The target is a peptidoglycan hydrolase-like protein with a peptidoglycan-binding domain, from Streptosporangiales.

Target sequence: MSAPPFQPPLMKYPPITRGPGVQRWQQQMRARGWNIAPDGEYGPISRRVCQNFQREHYLDPDGVVGPITWRAAWEAPGTVPPPAPPDVLQVGSYGEAVRTWEKQVDSRGWTIRNIDGAYDEETADVCRSMQSALGLPVTGRVDYRTWDAAWRERAAIPA

Starting binder: MKRSELEKLSEKEARKTLAKIFEVSESEVDEGFDIVRDMTGNIAELIDGFLEWLKMNKPEEYEKLKSKLQ

The two are predicted to dock like this:
């Protein structure tokens, strides 16, 4: 889907950039599967999401939405997920697969306060929030669909 | 309360004040601060981080109470 024309000003923080263009970008980021409020106010969480999006798409991670980052929000391909672990991740799971998933969902805006490779109840709560937002079964467990959804900016997400 | 007065407080006092204004726990204020803390130590940015967190997570509380912080 082609990006609409970018219109100034650049979206950045500080100070908070406000306007319908900011809201449009935030809505598109949500459609791609990023956890961001589409409130038309580009604050520090918006900047963090922007920086992580830029990193995933090999752009300069300056946290500023200019023409290149704007266009990427509509036109960049989805990130390829790493191979899913053989077993479902759930409360009690521990290891590098858990840490990898925790890092990824945190970068996408589903914040995990302790990225330690331990899948605890807080991790399960975050998983349910992510699943609900992305239209997946709300199980609190990371099956292959939930794993893939943390990376694949999916067509099933577009409104 | 004026936003400019809030920005003069320590992080600890700002946490308590925001919890009172928006009728949330200090732990919830810290959730907002924690999202942006690794990017900044600036109190104004921590406040903005919490407000954005509040709009994401408790939008009705934000809308109802936002006029208490001007």

Every structure and outcome here is computed by a prediction model, and none has been measured.

## Mutant 1: M56H

Q: The binder's M56, on helix 4, packs against target N35, A37 and I45. Does M56H affect predicted binding?

A: It doesn't appear to. Histidine gives up target A37 but hydrogen-bonds to N35 and the G109 backbone, perhaps an even trade. The starting design remains the incumbent.

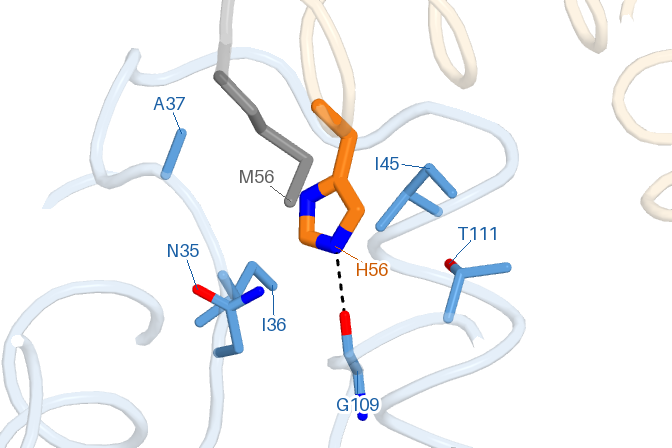
M56H near target N35, A37, I45 and G109, with the old side chain gray, the new one orange and target residues blue. The close-ups each come from a single predicted structure, whose polar contacts are dashed; the description keeps to bonds found in a majority of the models.

## Mutant 2: D34V+K55Y+M56F

Q: Besides replacing M56, this removes salt bridges from binder D34 to target R113, and from binder K55 to target D39 and E41. Is it predicted to bind better?

A: No, far worse, with no reliable pose. Lost charge pairs or two bulky neighboring rings could be responsible.

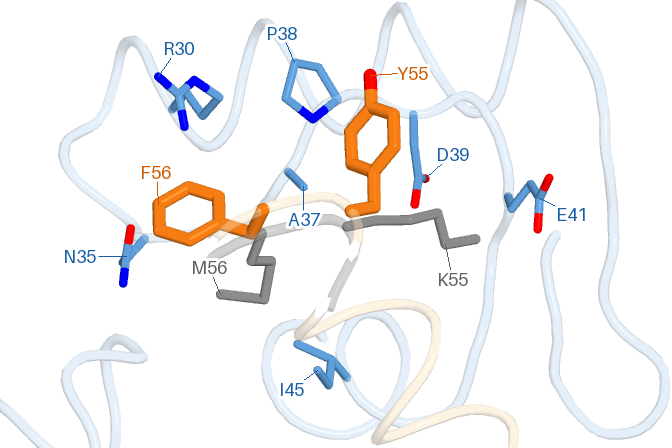
M56F and K55Y near target N35, D39, E41 and I45.

## Mutant 3: E52D

Q: On helix 4, binder E52 packs against target G43 and I45 and hydrogen-bonds to I45 and S46. Is E52D's predicted effect enhancing, neutral or detrimental?

A: Strongly enhancing, and this becomes the incumbent. Aspartate keeps the bond to the target's I45 backbone and adds P44 packing, but loses S46 and sits near the like-charged D39. Binder D38 also gains a salt bridge to target R47, while D34 loses its own. The shorter side chain may seat the helix better, though the contacts hardly explain so large a gain.

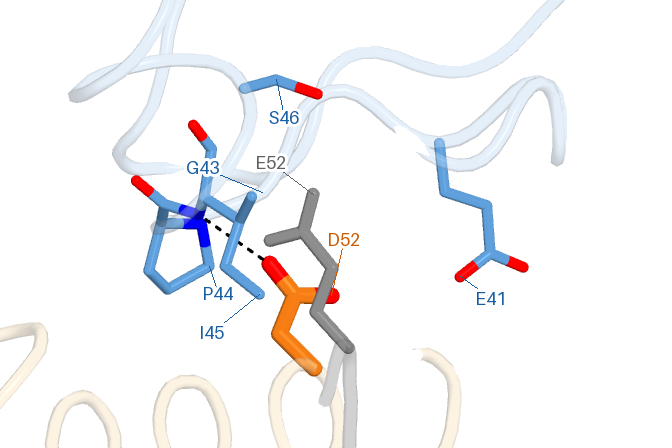
E52D beside target G43, P44, I45 and S46.

## Mutant 4: D52H

Q: Binder D52 now nestles against target G43, P44 and I45. Is D52H a help, a hindrance or neither?

A: A large predicted hindrance, leaving no dependable pose. The ring probably cannot fit where the small carboxylate meets the target backbone.

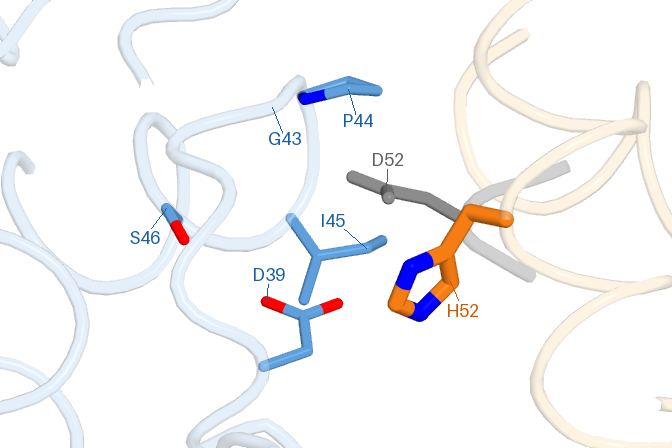
D52H beside target G43, P44, I45 and S46.

## Mutant 5: D34Q+M39E+D52W

Q: Alongside D52, this changes binder D34, which grazes target R48, and the loop residue M39, which packs on target Y13, P14 and R47. Does the binder stick better?

A: No, predicted binding is much worse and the pose uncertain. Tryptophan may crowd position 52, but the other mutations could contribute.

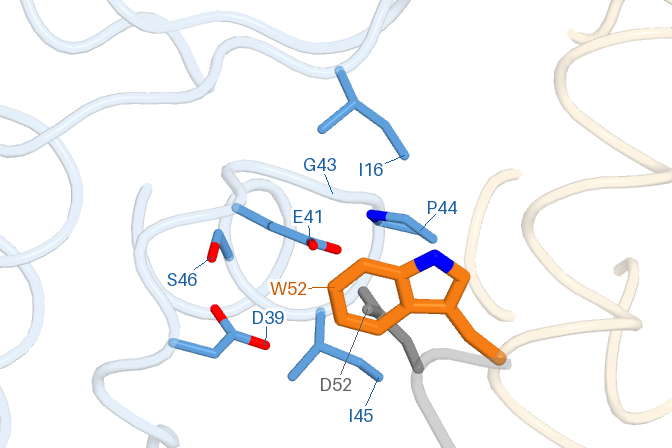
D52W near target G43, P44, I45 and S46.

## Mutant 6: E31L+G41P+I43L

Q: Binder E31, on helix 3, forms a salt bridge with target R113, while binder G41 and I43 make no lasting target contact. Does this trio affect binding?

A: It seems to: predicted binding improves, giving a new incumbent. L31 packs against target R113, whose long side chain offers a greasy surface as well as a charge. P41 and L43 stay off the interface but might steady the binder, so no single mutation gets the credit.

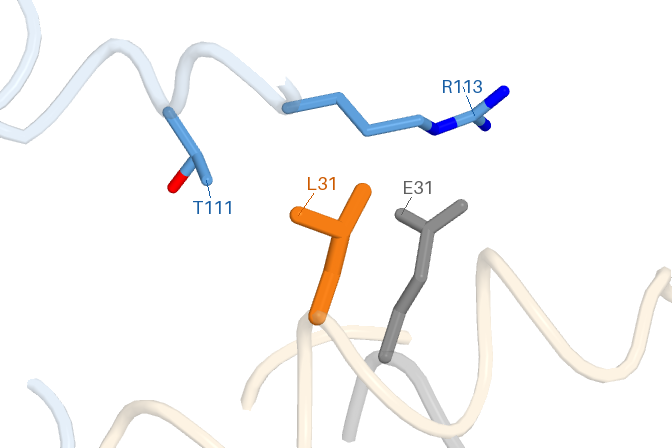
E31L beside target T111 and R113.

## Mutant 7: I35V+E45Q+D52K

Q: Binder I35, on helix 3, packs on target P44, I45 and R48, binder E45 brushes target Y13 and P14, and D52 bonds to the target backbone. Is this mutant predicted to be better?

A: No, far worse, without a trustworthy pose. Lysine is a likely culprit, being longer than aspartate and opposite in charge.

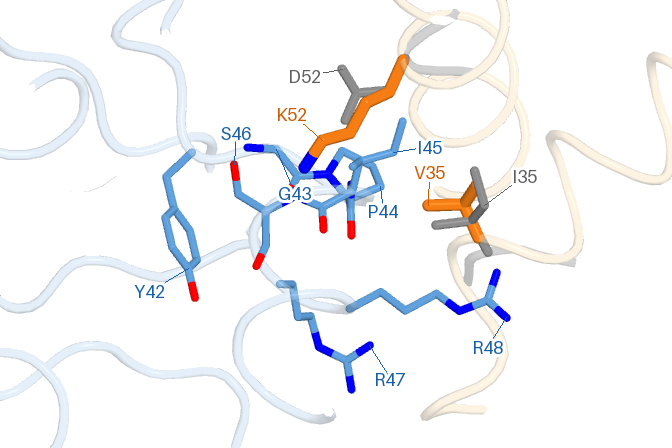
D52K and I35V laid onto the incumbent's pose, near target P44, I45 and R48.

## Mutant 8: D38N+E45Q+D48M+D52I

Q: Besides E45 and D52, this replaces binder D38, which bonds to target R47 and Q51, and binder D48, which hydrogen-bonds to target Y13 and packs on P44. How would you classify it?

A: Severely detrimental in the prediction, with no convincing pose. Removing four carboxylates plausibly dismantles too many polar interactions at once.

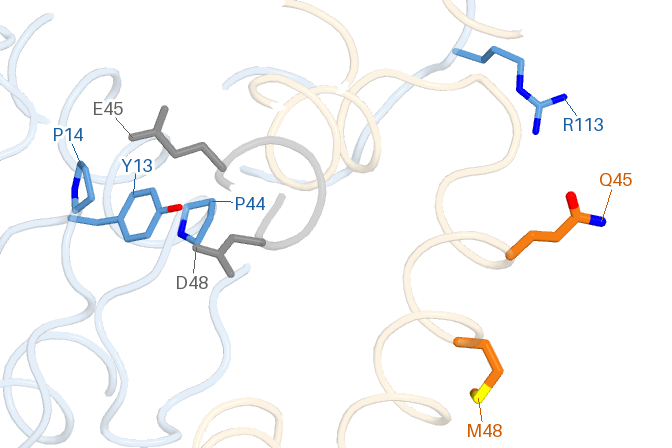
E45Q and D48M laid onto the incumbent's pose, near target Y13, P14 and P44.

## Mutant 9: D38W

Q: From its loop, binder D38 forms a salt bridge with target R47 and a hydrogen bond with Q51. What's the verdict on D38W?

A: A major predicted hindrance, and the binder cannot be placed reliably. Tryptophan brings bulk and no charge to a spot that seems to want a small acid.

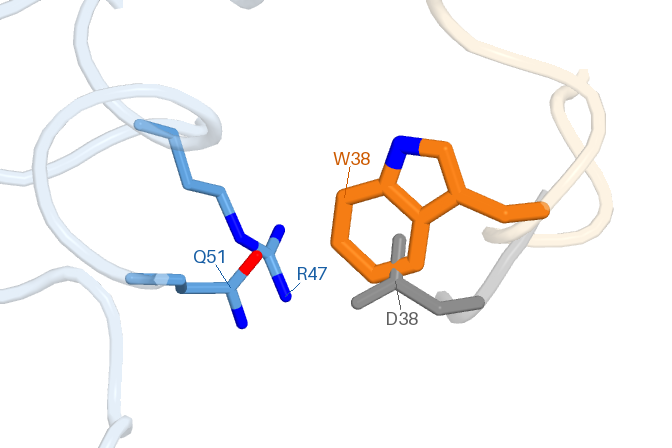
D38W beside target R47 and Q51.

## Mutant 10: S27A+E28K+L31M+M39F

Q: Binder S27 hydrogen-bonds to target R113, which E28 grazes and L31 packs against. Binder M39 covers target Y13, P14 and R47. Do these mutations strengthen binding?

A: No, predicted binding is worse. A27 cannot keep the hydrogen bond, K28 puts a positive charge near target R113, and F39 retains only R47. M31 adds target T111, apparently too little to compensate.

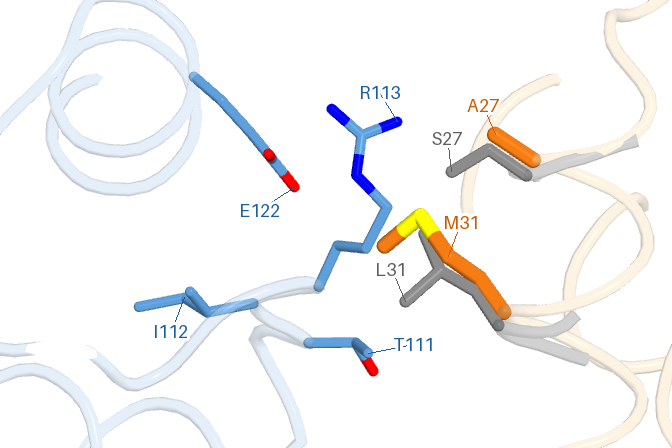
L31M and S27A near target T111 and R113.

## Mutant 11: E28S+K55V+M56V

Q: Binder E28 skims target R113, K55 pairs with target D39 and E41, and M56 rests on target N35, I36, A37 and I45. Does shortening all three matter?

A: It seems to: predicted binding weakens. S28 still skims target R113, but V55 has no salt bridges and V56 reaches only N35 and I45. This end of helix 4 probably needs charge, reach or both.

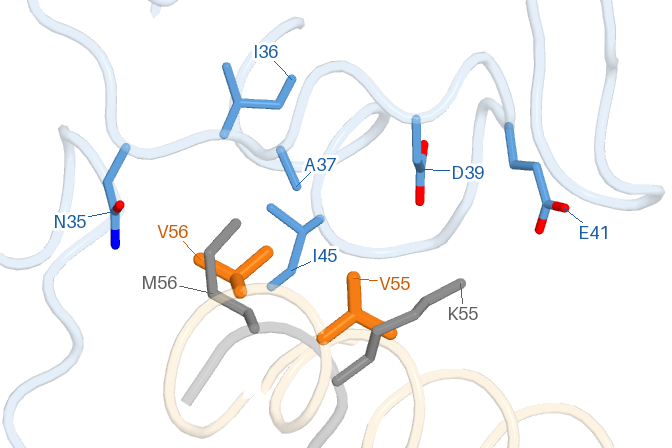
M56V and K55V near target N35, A37, D39, E41 and I45.

## Mutant 12: M39E

Q: Binder M39 lies against target Y13, P14 and the positively charged R47. Is M39E predicted to be the better binder?

A: No, far worse. Glutamate touches target R47 without forming a salt bridge and loses Y13 and P14, while binder D38 loses its own bridge to R47. Nonpolar packing against the two rings seems more valuable than another acid.

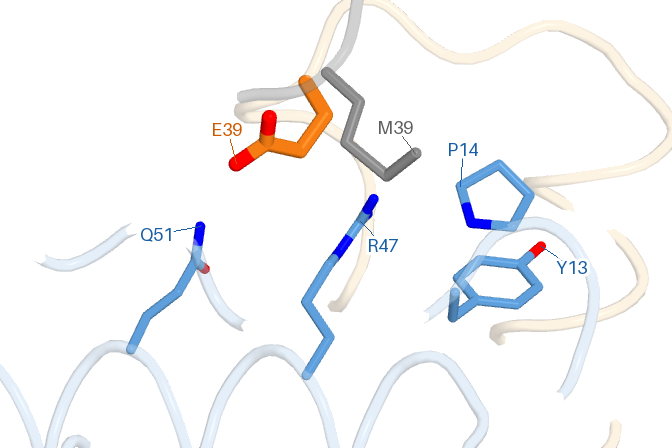
M39E near target Y13, P14 and R47.

## Mutant 13: M39Q+D48F+K55N

Q: Binder M39 and D48 both touch target Y13, and K55 pairs with target D39 and E41. Is this mutant enhancing, neutral or detrimental?

A: Predicted to be strongly detrimental, with an unreliable pose. F48 cannot keep the hydrogen bond and N55 lacks the charge, though neither loss is tested alone.

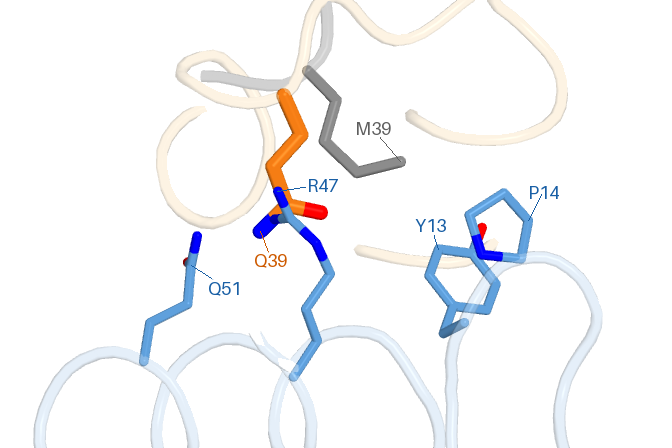
M39Q laid onto the incumbent's pose, near target Y13, P14 and R47.

## Mutant 14: S4E+L31E+M39F+D52E

Q: Binder S4 is off the interface, L31 packs on target R113, M39 on target Y13, P14 and R47, and D52 on target P44 and I45. Help, hindrance or neither?

A: A large predicted hindrance. E31 regains its salt bridge and E52 keeps the backbone bond, while F39 loses target Y13. The contacts explain little, but the drop fits mutant 3's preference for aspartate at 52.

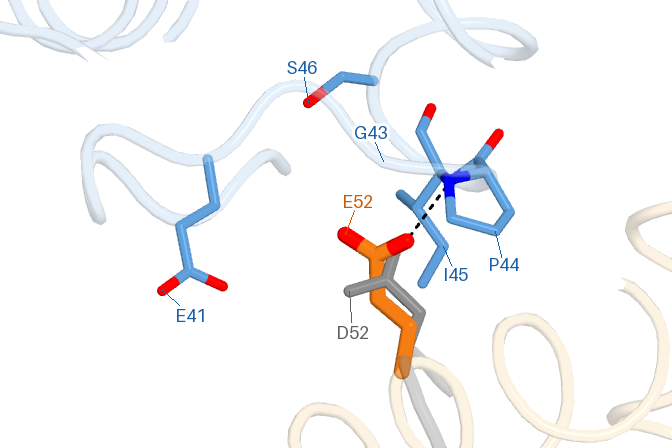
D52E beside target G43, P44, I45 and S46.

## Mutant 15: I35V

Q: Binder I35 packs on target P44, I45 and R48. Does I35V alone make the binder stick better?

A: No, predicted binding stays roughly where it was, and the incumbent stands. Valine keeps target P44 and I45 but loses R48, suggesting that contact is dispensable and that I35V alone did not sink mutant 7.

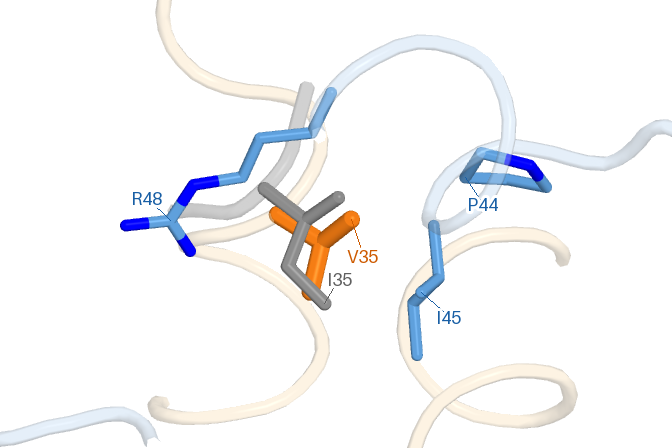
I35V beside target P44, I45 and R48.

## Mutant 16: E23M+I35L+E45H+E60A

Q: Binder I35 sits on target P44, I45 and R48, and binder E45 just reaches target Y13 and P14. E23 and E60 have no steady target partner. Does this set affect binding?

A: It seems to: predicted binding improves, and this becomes the incumbent. L35 keeps the same partners, H45 packs against target P14, and M23 and A60 remain off the interface. Ring-on-ring packing may help, but the four effects cannot be separated.

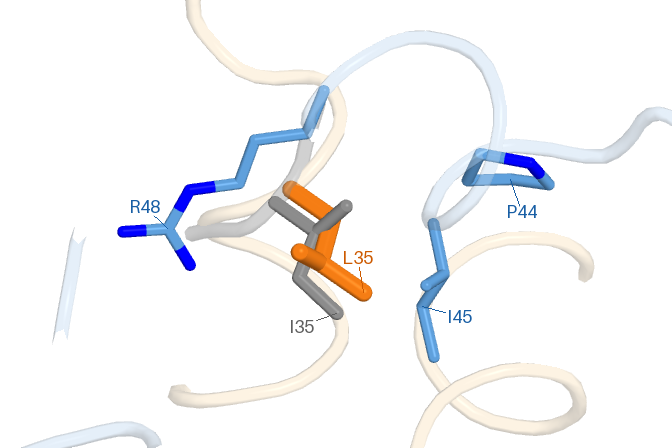
I35L beside target P44, I45 and R48.

## Mutant 17: S27T+D52F+K55M+M56A

Q: Binder S27 bonds to target R113, while D52, K55 and M56 grip the target around A37, D39, E41 and I45. Is this mutant predicted to be better?

A: No, far worse, and no pose is credible. It probably combines crowding at 52 with lost charge at 55 and lost packing at 56.

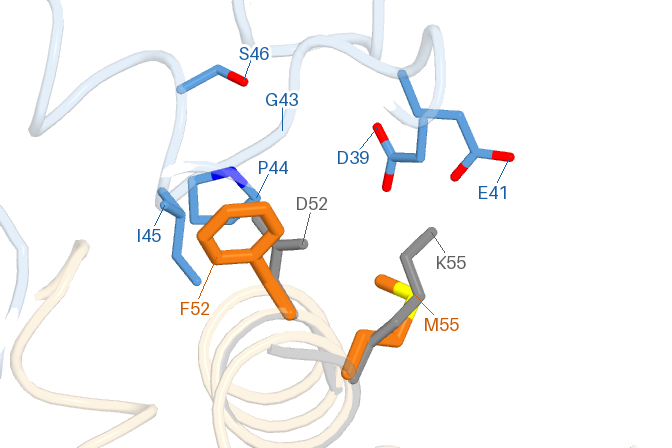
D52F and K55M laid onto the incumbent's pose, near target D39, E41, P44 and I45.

## Mutant 18: L31N+L35M+M39L+K55E

Q: Binder L31 packs on target T111 and R113, L35 on target P44, I45 and R48, and M39 on target Y13, P14 and R47. K55 pairs with target D39 and E41. How does this one classify?

A: Heavily detrimental in the prediction, with no firm pose. E55 would face two target acids, so repulsion is a likely contributor.

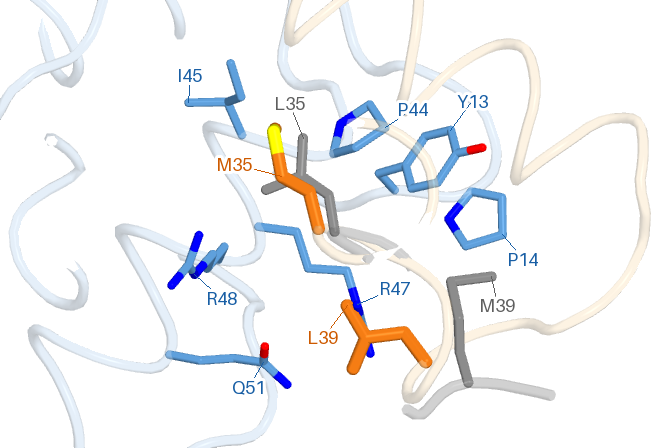
M39L and L35M laid onto the incumbent's pose, near target Y13, P44, I45 and R47.

## What the target wants

The best design is mutant 16, carrying E23M+E31L+I35L+G41P+I43L+E45H+E52D+E60A. It is predicted to bind far better than the start, with a confidently modelled interface.

Final binder: MKRSELEKLSEKEARKTLAKIFMVSESEVDLGFDLVRDMTPNLAHLIDGFLDWLKMNKPAEYEKLKSKLQ

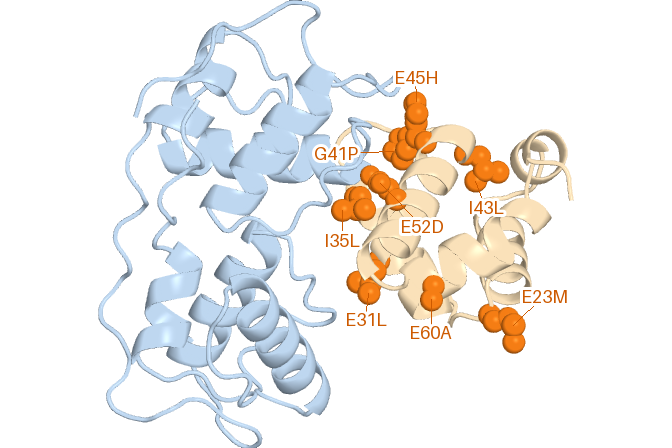
The final complex, with the target pale blue, the binder pale orange and side chains that differ from the start as orange spheres.

The predictions favor aspartate at binder position 52, against the backbone of target I45, aspartate at 38, facing target R47 and Q51, and methionine at 39, on target Y13 and P14. Single mutations support all three. Nonpolar residues at binder 35 and 36 cover target P44, with some freedom of size at 35.

Less directly, they favor keeping binder D48 on target Y13, K55 between target D39 and E41, and a long side chain at 56, where histidine also serves. Binder S27 and L31 at target R113, and H45 at target P14, belong to the favored design but are never tested alone.

The predictions argue against anything larger than aspartate at binder 52, bulk in place of the acid at 38, an acid at 39, and removing the positive charge at 55.